# Mutating a minibinder against a fungal SET domain

The site on this SET domain-containing protein from Agaricomycetes mixes acidic and basic side chains with hydrophobic ones, spread over loops and strands. A binder has to cover nonpolar surface without burying charges that lack a partner.

Target sequence: MPPNQWPSNVQYISTCSYHFSVPKDMRAFLADGATSVEKTNSQSLVVIRRISSPTHPAKGQFGLFSTSKIPTKTHIVDYIGEIHCDEREDSDYDLSLYRDGDLSVGIDASRMGNEGRFVNDYRGVQDKPNAICVDARTRSGLTMRIESCRTIKKGEEILVSYGKAWWQARRLAE

Starting 66-residue minibinder: MTLVEIFRGFSSDDLRTIFRILFKGDITDEGAEEEASIVRNGSDEEAEEAIDVALYYYERARSMPQ

This is the structural model for those sequences.
């Protein structure tokens, strides 16, 4: 069941979906049985909220906020979406997962995903991120995990770094 | 020597540079100054936490999305 505030034009999914652009041998590699990763509790550590702060770069859009105090080094949520190898240049939700020579594997959450797609960049909000993206082998195969890198207070926004390359790619439109 | 003692052996300018490196540039100048101040002027526990957070970031974080 989708969480509150979930957009009607995006399918909520709990495990990544493989697009047909992913070659079969790459799909087998990515989906290979994984590292045991302890799940966080059965209740979500996160809630989707509209951003109302006038100084926030994503004002009027949504962000991901903690529902409780989150200790450091805690698995918050996985970044779930469509795993693909085709070009997704018009997506604001495509994150790089893996690269093998000329083959680039992304996770695109523009049309399907989970709460991870609402995590915002720290820039313009605070001086440094409070969470990181790490790759991990999970029950869904190789994916990206969002985990805290310091204690996050109840109600605090979860913020990562999108990275310089992400921002530069968006400037290609000018 | 503890990590706190090692870090406190650096100048404030060097500490700011070290924190910018450890956070892989994902920290503002103001943030790096704050971390350097915590190391130099904070309690041993506060300094240890600041160092641990930065080292953890350095070891595990990768930029997102790409």
């Amino acid at each position: 069941m989708p969480p509150n505030q979930w957009p009607s034009n995006v399918q909520y999914i709990s495990t990544c979906s493989y697009h047909f652009s992913v070659p079969k041998d790459m799909r087998a590699f990515l989906a290979d049985g994984a590292t045991s990763v302890e799940k966080t509790n059965s209740q979500s550590l996160v809630v989707i909220r509209r951003i109302s702060s006038p100084t926030h770069p994503a004002k009027g859009q949504f962000g991901l906020f903690s529902t409780s105090k989150i200790p450091t080094k805690t698995h918050i949520v996985d970044y779930i979406g469509e795993i693909h190898c085709d070009e997704r240049e018009d997506s604001d939700y495509d994150l790089s997962l893996y690269r093998d020579g000329d083959l680039s594997v992304g996770i695109d959450a523009s049309r399907m995903g989970n709460e991870g797609r609402f995590v915002n960049d720290y820039r313009g909000v605070q001086d440094k991120p409070n969470a990181i993206c790490v790759d991990a082998r999970t029950r869904s195969g190789l994916t990206m995990r969002i985990e805290s890198c310091r204690t996050i207070k109840k109600g605090e926004e979860i913020l990562v770094s999108y990275g310089k390359a992400w921002w530069q790619a968006r400037r290609l439109a000018e | 020597m503890t990590l706190v003692e090692i870090f406190r052996g650096f100048s404030s300018d060097d500490l700011r540079t070290i924190f910018r490196i450890l956070f892989k540039g994902d920290i503002t100048d103001e943030g790096a100054e704050e971390e350097a101040s915590i190391v130099r002027n904070g309690s041993d526990e506060e300094a240890e936490e600041a160092i641990d957070v930065a080292l953890y970031y350095y070891e595990r974080a990768r930029s997102m999305p790409q």

All structures here are predictions, and every verdict on binding comes from a computed assessment of the interface rather than an experiment. Each variant is built from, and compared with, the best design so far, which I call the current lead. Mutations always refer to the binder.

## The helices and the C-terminal tail

The first variant combines E35R and Y56K. In the starting design, binder Glu35 forms a salt bridge with target Lys128, while Tyr56 rests against target Lys73 and Cys149 and hydrogen-bonds to Glu147. The pair is predicted to weaken binding greatly, and the binder has no reliable placement. Each mutation puts a positive charge near a target lysine, so repulsion is a plausible cause.

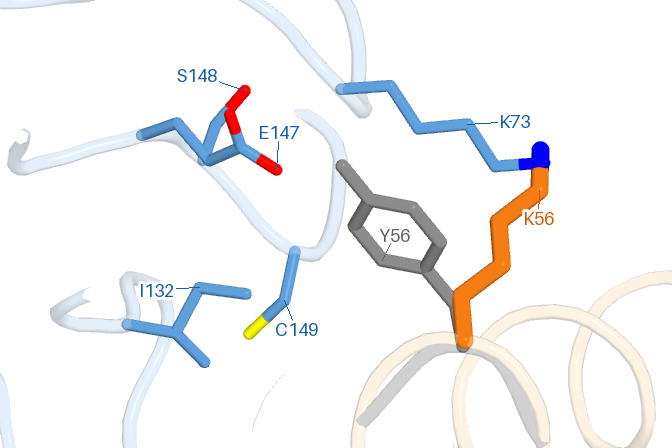
Y56K near target Lys73, Glu147 and Cys149, with the old side chain gray, the new one orange and target residues blue. Only one of the repeated predictions is pictured each time, with dashes for its possible hydrogen bonds; a bond that most other predictions lack is treated as absent in the text.

M64F and Q66N alter the tail, where Met64 contacts target Leu95 and Cys133, and Gln66 grazes Ala165 and Trp166. Together they are expected to help, and this becomes the current lead. Phe64 only brushes target Ser96 and Asn66 finds no stable partner, so their contacts do not explain the gain.

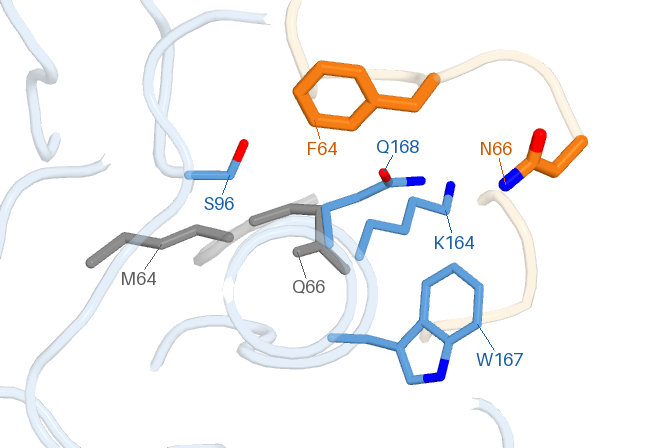
M64F and Q66N with target Ser96, Lys164 and Trp167.

Next come D26F and R62I. Binder Asp26 pairs with target Arg123, hydrogen-bonds to Ser161 and lies against Tyr122 and Pro129. Binder Arg62 hydrogen-bonds to the backbone of target Ser96 and Leu97, and touches Met144. The change is predicted to be very harmful, leaving no trustworthy model of the complex. Neither hydrophobic replacement can make side-chain hydrogen bonds, which may strand polar groups on the target.

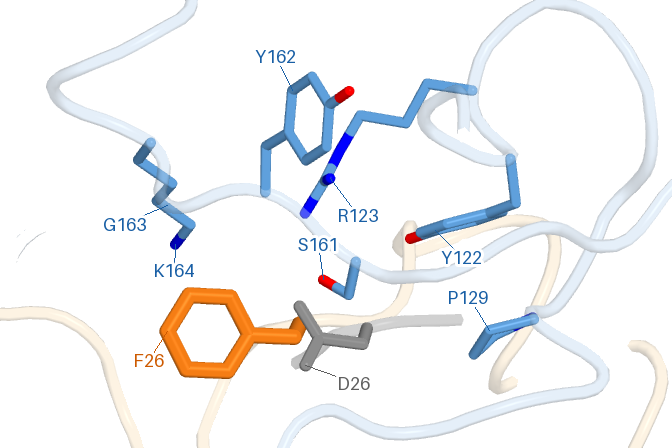
D26F beside target Tyr122, Arg123 and Ser161.

Y56K with R60Y changes both binder residues that engage target Glu147, Tyr56 by a hydrogen bond and Arg60 by a salt bridge. This is expected to hurt badly, and the binding mode becomes uncertain. Lysine could in principle pair with Glu147, but it apparently cannot stand in for the original arrangement.

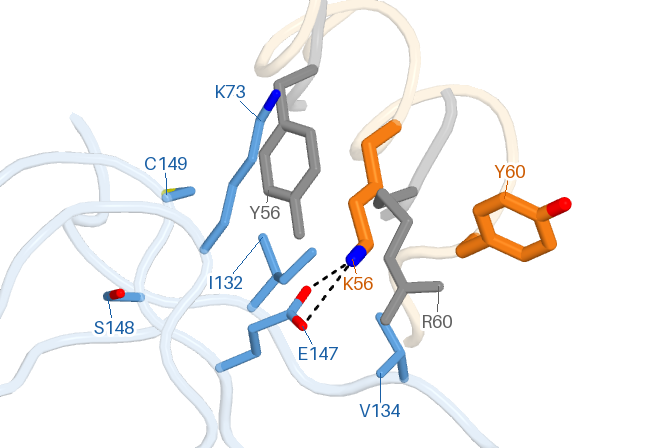
Y56K and R60Y around target Lys73, Glu147 and Cys149.

## The loop at residues 26 to 28 and its neighbors

T28D arrives with A61F. Binder Thr28 holds target Asp127 through backbone and side-chain hydrogen bonds, and Ala61 sits against target Ile132. Binding is predicted to weaken sharply, with no dependable docked structure. Asp28 would face another carboxylate and Phe61 may be too bulky; either could be responsible.

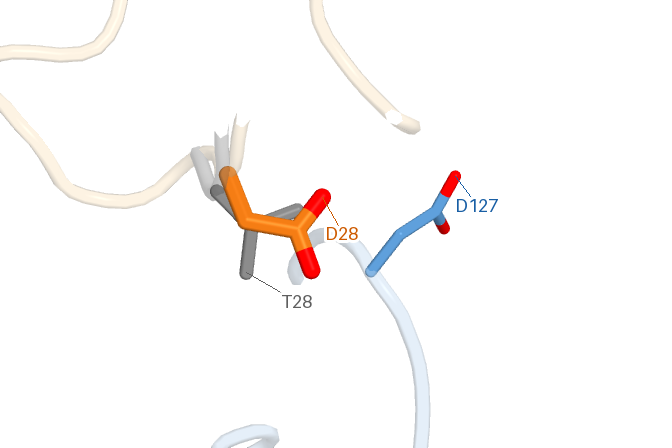
T28D next to target Asp127.

I27G and E35Q both concern target Lys128, which binder Ile27 leans on and Glu35 pairs with. The Ile27 backbone also hydrogen-bonds to target Tyr122. This variant is expected to hurt severely and cannot be placed with confidence. Glycine removes the packing and loosens the loop, while glutamine removes the charge, so the lysine probably loses both kinds of support.

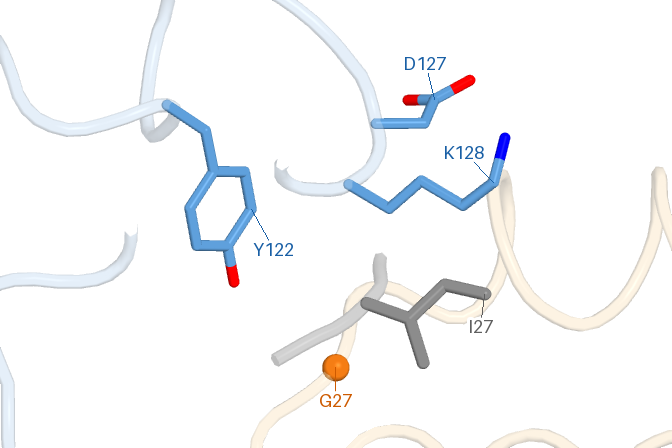
I27G with target Tyr122, Asp127 and Lys128.

I27L with E35A revisits those two contacts with target Lys128. A large loss of binding is predicted, again without a settled pose. Leucine keeps the hydrophobic bulk, which points toward the missing salt bridge, although the branching of isoleucine could matter too.

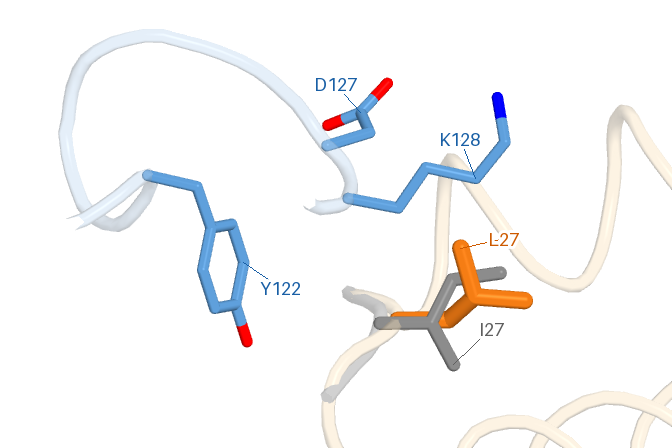
I27L with target Tyr122, Asp127 and Lys128.

## Helix 4 and the surface around target Glu147

Y56F removes the hydroxyl that bonds to target Glu147, and N66H replaces a tail residue with no regular partner. The combination is predicted to weaken binding. Phe56 still lies on target Lys73 and Cys149 and adds Ile132, while His66 touches Ala165 and makes a backbone hydrogen bond to Arg99. Since the ring stays packed, the lost bond to Glu147 is the likeliest cost.

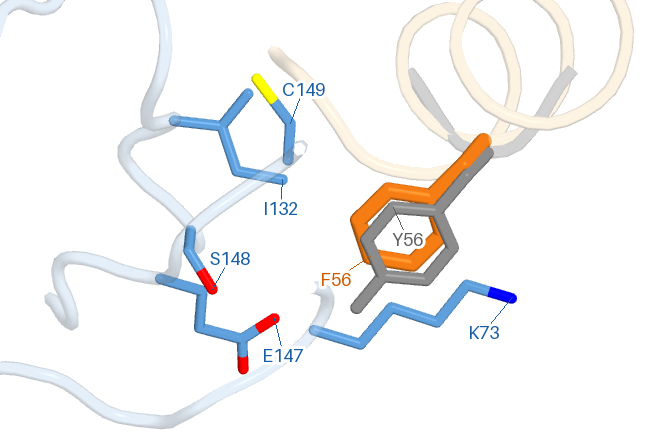
Y56F among target Lys73, Ile132, Glu147 and Cys149.

I27K and Y56L replace the binder isoleucine on target Lys128 and the tyrosine spanning Lys73, Glu147 and Cys149. They are expected to be very harmful, and no convincing complex emerges. Lys27 would approach a like charge, and Leu56 offers neither ring nor hydroxyl.

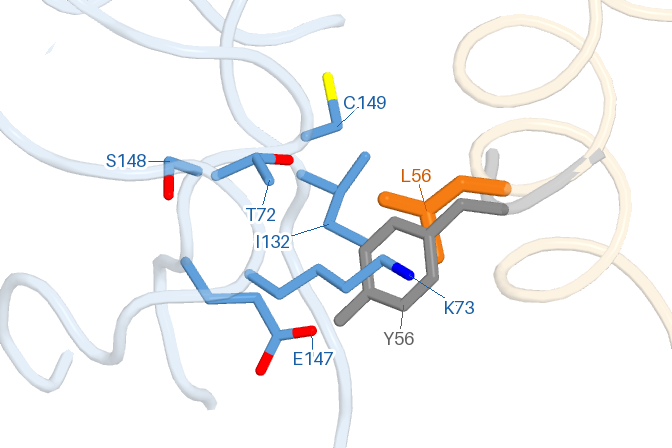
Y56L near target Lys73, Glu147 and Cys149.

K24R changes a binder residue with no lasting target contact, while Y56W enlarges the ring beside target Glu147. The prediction is much weaker binding. Arg24 remains unengaged, and Trp56 covers target Lys73, Ile132, Ser148 and Cys149 without bonding to Glu147. Binder Val53 also loses target Arg150, and Arg62 loses Met144, suggesting that the larger ring displaces its neighbors.

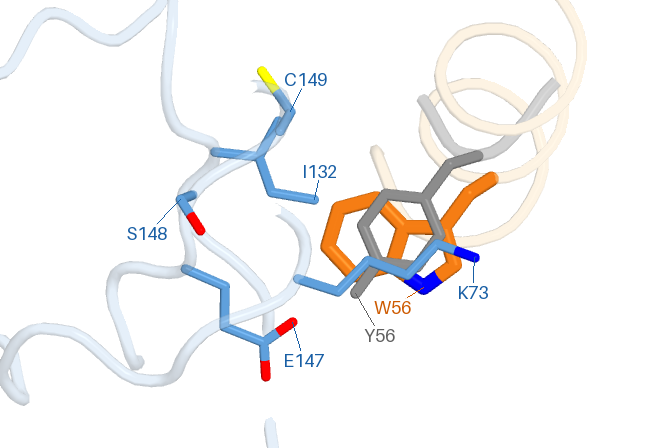
Y56W against target Lys73, Ile132, Ser148 and Cys149.

Y57L and R60H act further along the helix, where Tyr57 covers target Pro129, Ile132 and Cys149, and Arg60 pairs with Glu147. This variant is expected to hurt. Leu57 no longer reaches Pro129, and His60 merely skims target Cys133 and Val134. Binder Glu34 gains a salt bridge to target Lys128, but that seems too little to offset the shorter side chains.

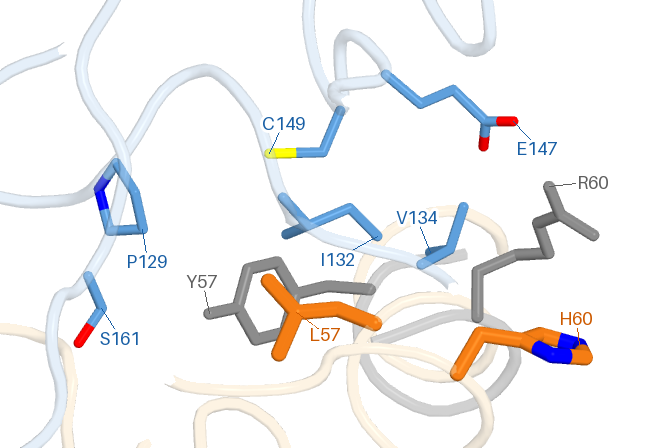
Y57L and R60H with target Pro129, Ile132 and Glu147.

E35G with Y56L changes the salt-bridge partner of target Lys128 and the hydrogen-bond donor to Glu147. It is predicted to weaken binding drastically, leaving the pose unresolved. Two polar contacts go at once, and glycine may also destabilize the binder's helix 3.

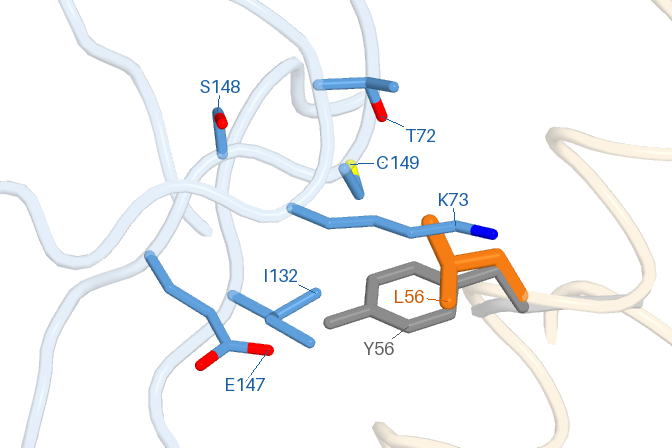
Y56L beside target Lys73, Ile132 and Glu147.

## The tail and the contacts along helix 4 and the loop

In V53E with P65F, the old valine touches target Arg150, and the proline has no consistent contact in the current lead. The pair is predicted to strengthen binding greatly and is carried forward. Glu53 stays against Arg150 and adds a second salt bridge to target Lys128. Phe65 settles among target Tyr93, Asp94, Leu95, Tyr162 and Trp166, and binder Phe64 now reaches Tyr79 and Val119. Better charge matching and aromatic burial are both plausible explanations.

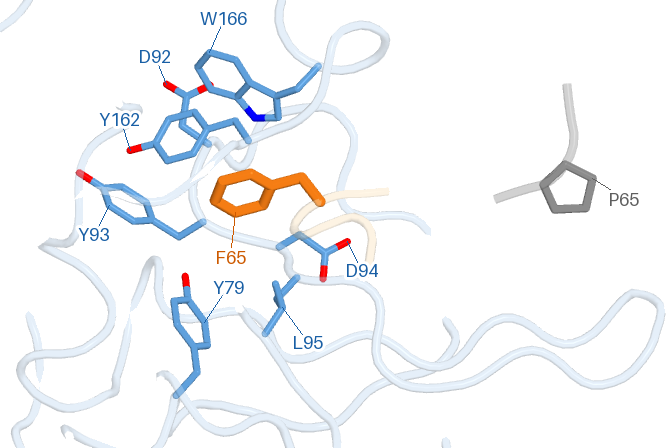
P65F among target Tyr93, Leu95, Tyr162 and Trp166.

F64D and F65I remove both tail rings, including the extensive packing of Phe64 on target Tyr79, Leu95, Val119, Cys133, Ile146, Val160 and Tyr162. The swap is predicted to be harmless, with no clear gain, so the current lead stays. Neither new residue holds a stable contact. That suggests the tail packing is dispensable and Glu53 supplied much of the preceding improvement.

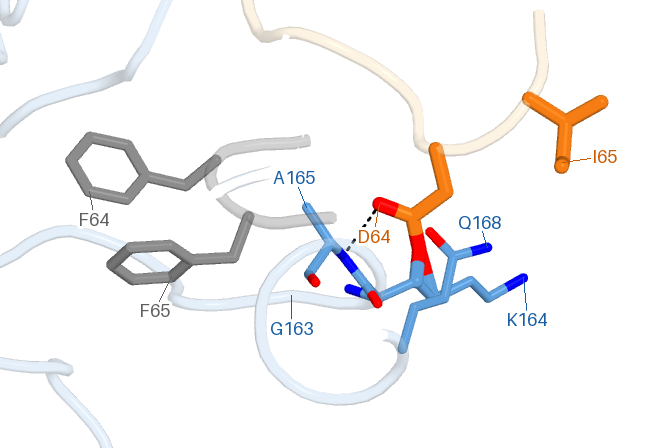
F64D and F65I near target Gly163, Lys164 and Ala165.

Y56M and R60K again change the two partners of target Glu147, with Tyr56 now also touching Ile132 and Arg60 touching Val134. Weaker binding is expected. Lys60 keeps the salt bridge, and Met56 nestles against target Lys73, Ile132, Glu147 and Cys149. However, the tyrosine hydrogen bond disappears, as does the salt bridge from binder Asp52 to target Lys73. Filling the space seems insufficient without these polar contacts.

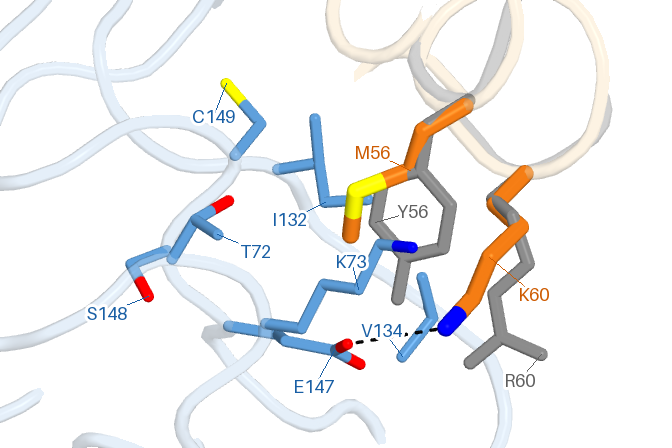
Y56M and R60K with target Lys73, Val134 and Glu147.

D26M and I27H replace the aspartate bonded to target Arg123 and Ser161 and the isoleucine resting on Lys128. They are expected to hurt a great deal, and the binder finds no credible position. Methionine, like the earlier phenylalanine, cannot reproduce the carboxylate's bonds, though histidine may share the blame.

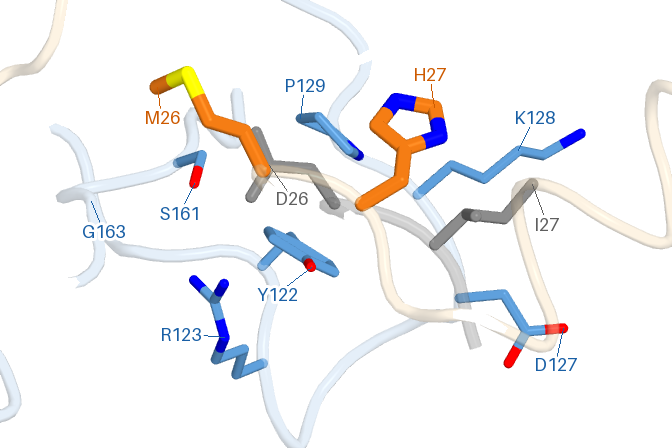
D26M and I27H with target Arg123, Lys128 and Ser161.

F64N and F65M also take both phenylalanines off the patch around target Leu95 and Tyr162. Predicted binding is essentially unchanged, and the current lead is kept. Asn64 just grazes target Ser161, Gly163 and Lys164, Met65 has no persistent partner, and binder Arg62 loses its backbone bond to Cys133. Again, the tail's modelled contacts appear to count for little.

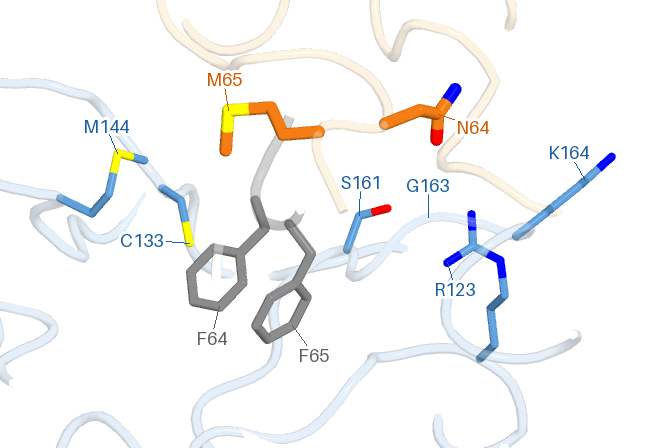
F64N and F65M near target Ser161, Gly163 and Lys164.

G31K adds a side chain where the binder only brushes target Asp127, and Y57W enlarges the ring on Pro129, Ile132 and Cys149. The result is predicted to be very harmful. Trp57 keeps those contacts and adds target Ser161, while Lys31 presses on Asp127 and Lys128, close to the like charge of Arg150. Binder Ile27 and Thr28 each lose a hydrogen bond, to target Tyr122 and Asp127 respectively, so crowding or repulsion may be shifting the loop.

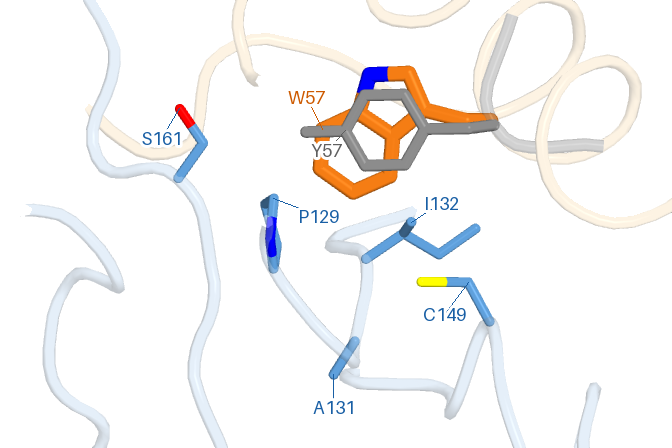
Y57W with target Pro129, Ile132, Cys149 and Ser161.

G25D and D29E flank that loop. Gly25 lightly touches target Tyr122 and Arg123, and Asp29 has no regular contact. The pair is expected to help and becomes the current lead. Asp25 makes only glancing contact with those residues and target Lys164, and Glu29 stays free. Extra negative charge near Arg123 and Lys164 may be favorable, but no new salt bridge appears there to explain the gain.

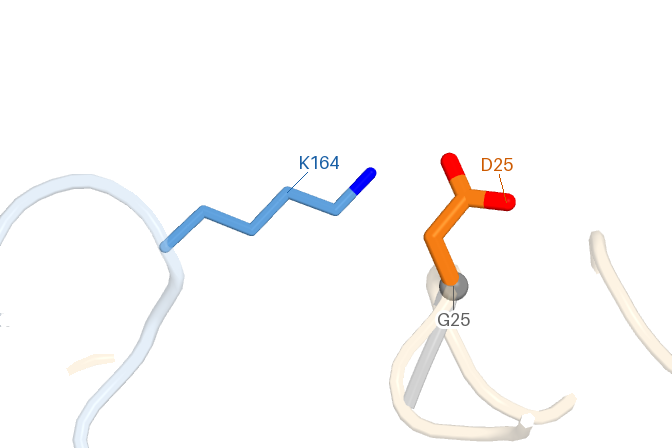
G25D near target Lys164.

## What the target wants

The best design overall carries G25D, D29E, V53E, M64F, P65F and Q66N. It is predicted to bind much more strongly than the starting design, with a confidently modelled interface.

Final sequence: MTLVEIFRGFSSDDLRTIFRILFKDDITEEGAEEEASIVRNGSDEEAEEAIDEALYYYERARSFFN

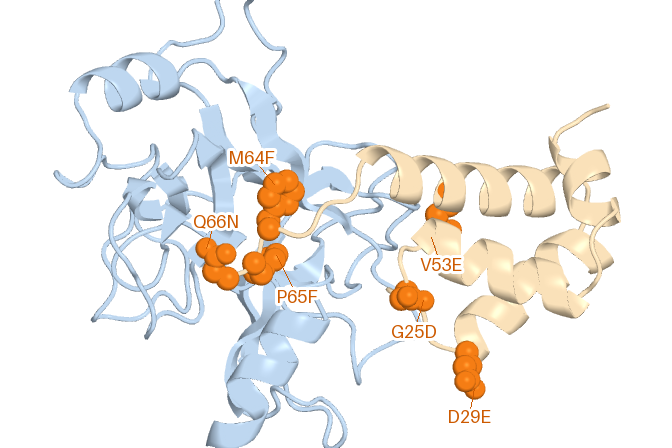
The final complex, with the target pale blue, the binder pale orange and side chains that differ from the start as orange spheres.

Mutations always came in pairs, so individual preferences are inferences. The predictions favor acidic binder residues facing the target's basic ones: Asp26 for Arg123, Glu35 and Glu53 for Lys128, and Asp52 for Lys73. They also favor keeping Ile27 against target Lys128 and Thr28 hydrogen-bonded to Asp127.

On helix 4, they favor Tyr56 and Arg60 as partners for target Glu147, and Tyr57 across Pro129, Ile132 and Cys149. Every variant that replaces Tyr56 is predicted to bind more weakly, suggesting that its ring and hydroxyl work together. Tail positions 64 and 65 tolerate quite different side chains, despite their extensive modelled packing.

The predictions argue against new positive charge near target Lys73, Lys128 or Arg150, an acid directly opposite Asp127, tryptophan in place of either helix 4 tyrosine at the interface, and trading a paired polar group for hydrophobic bulk.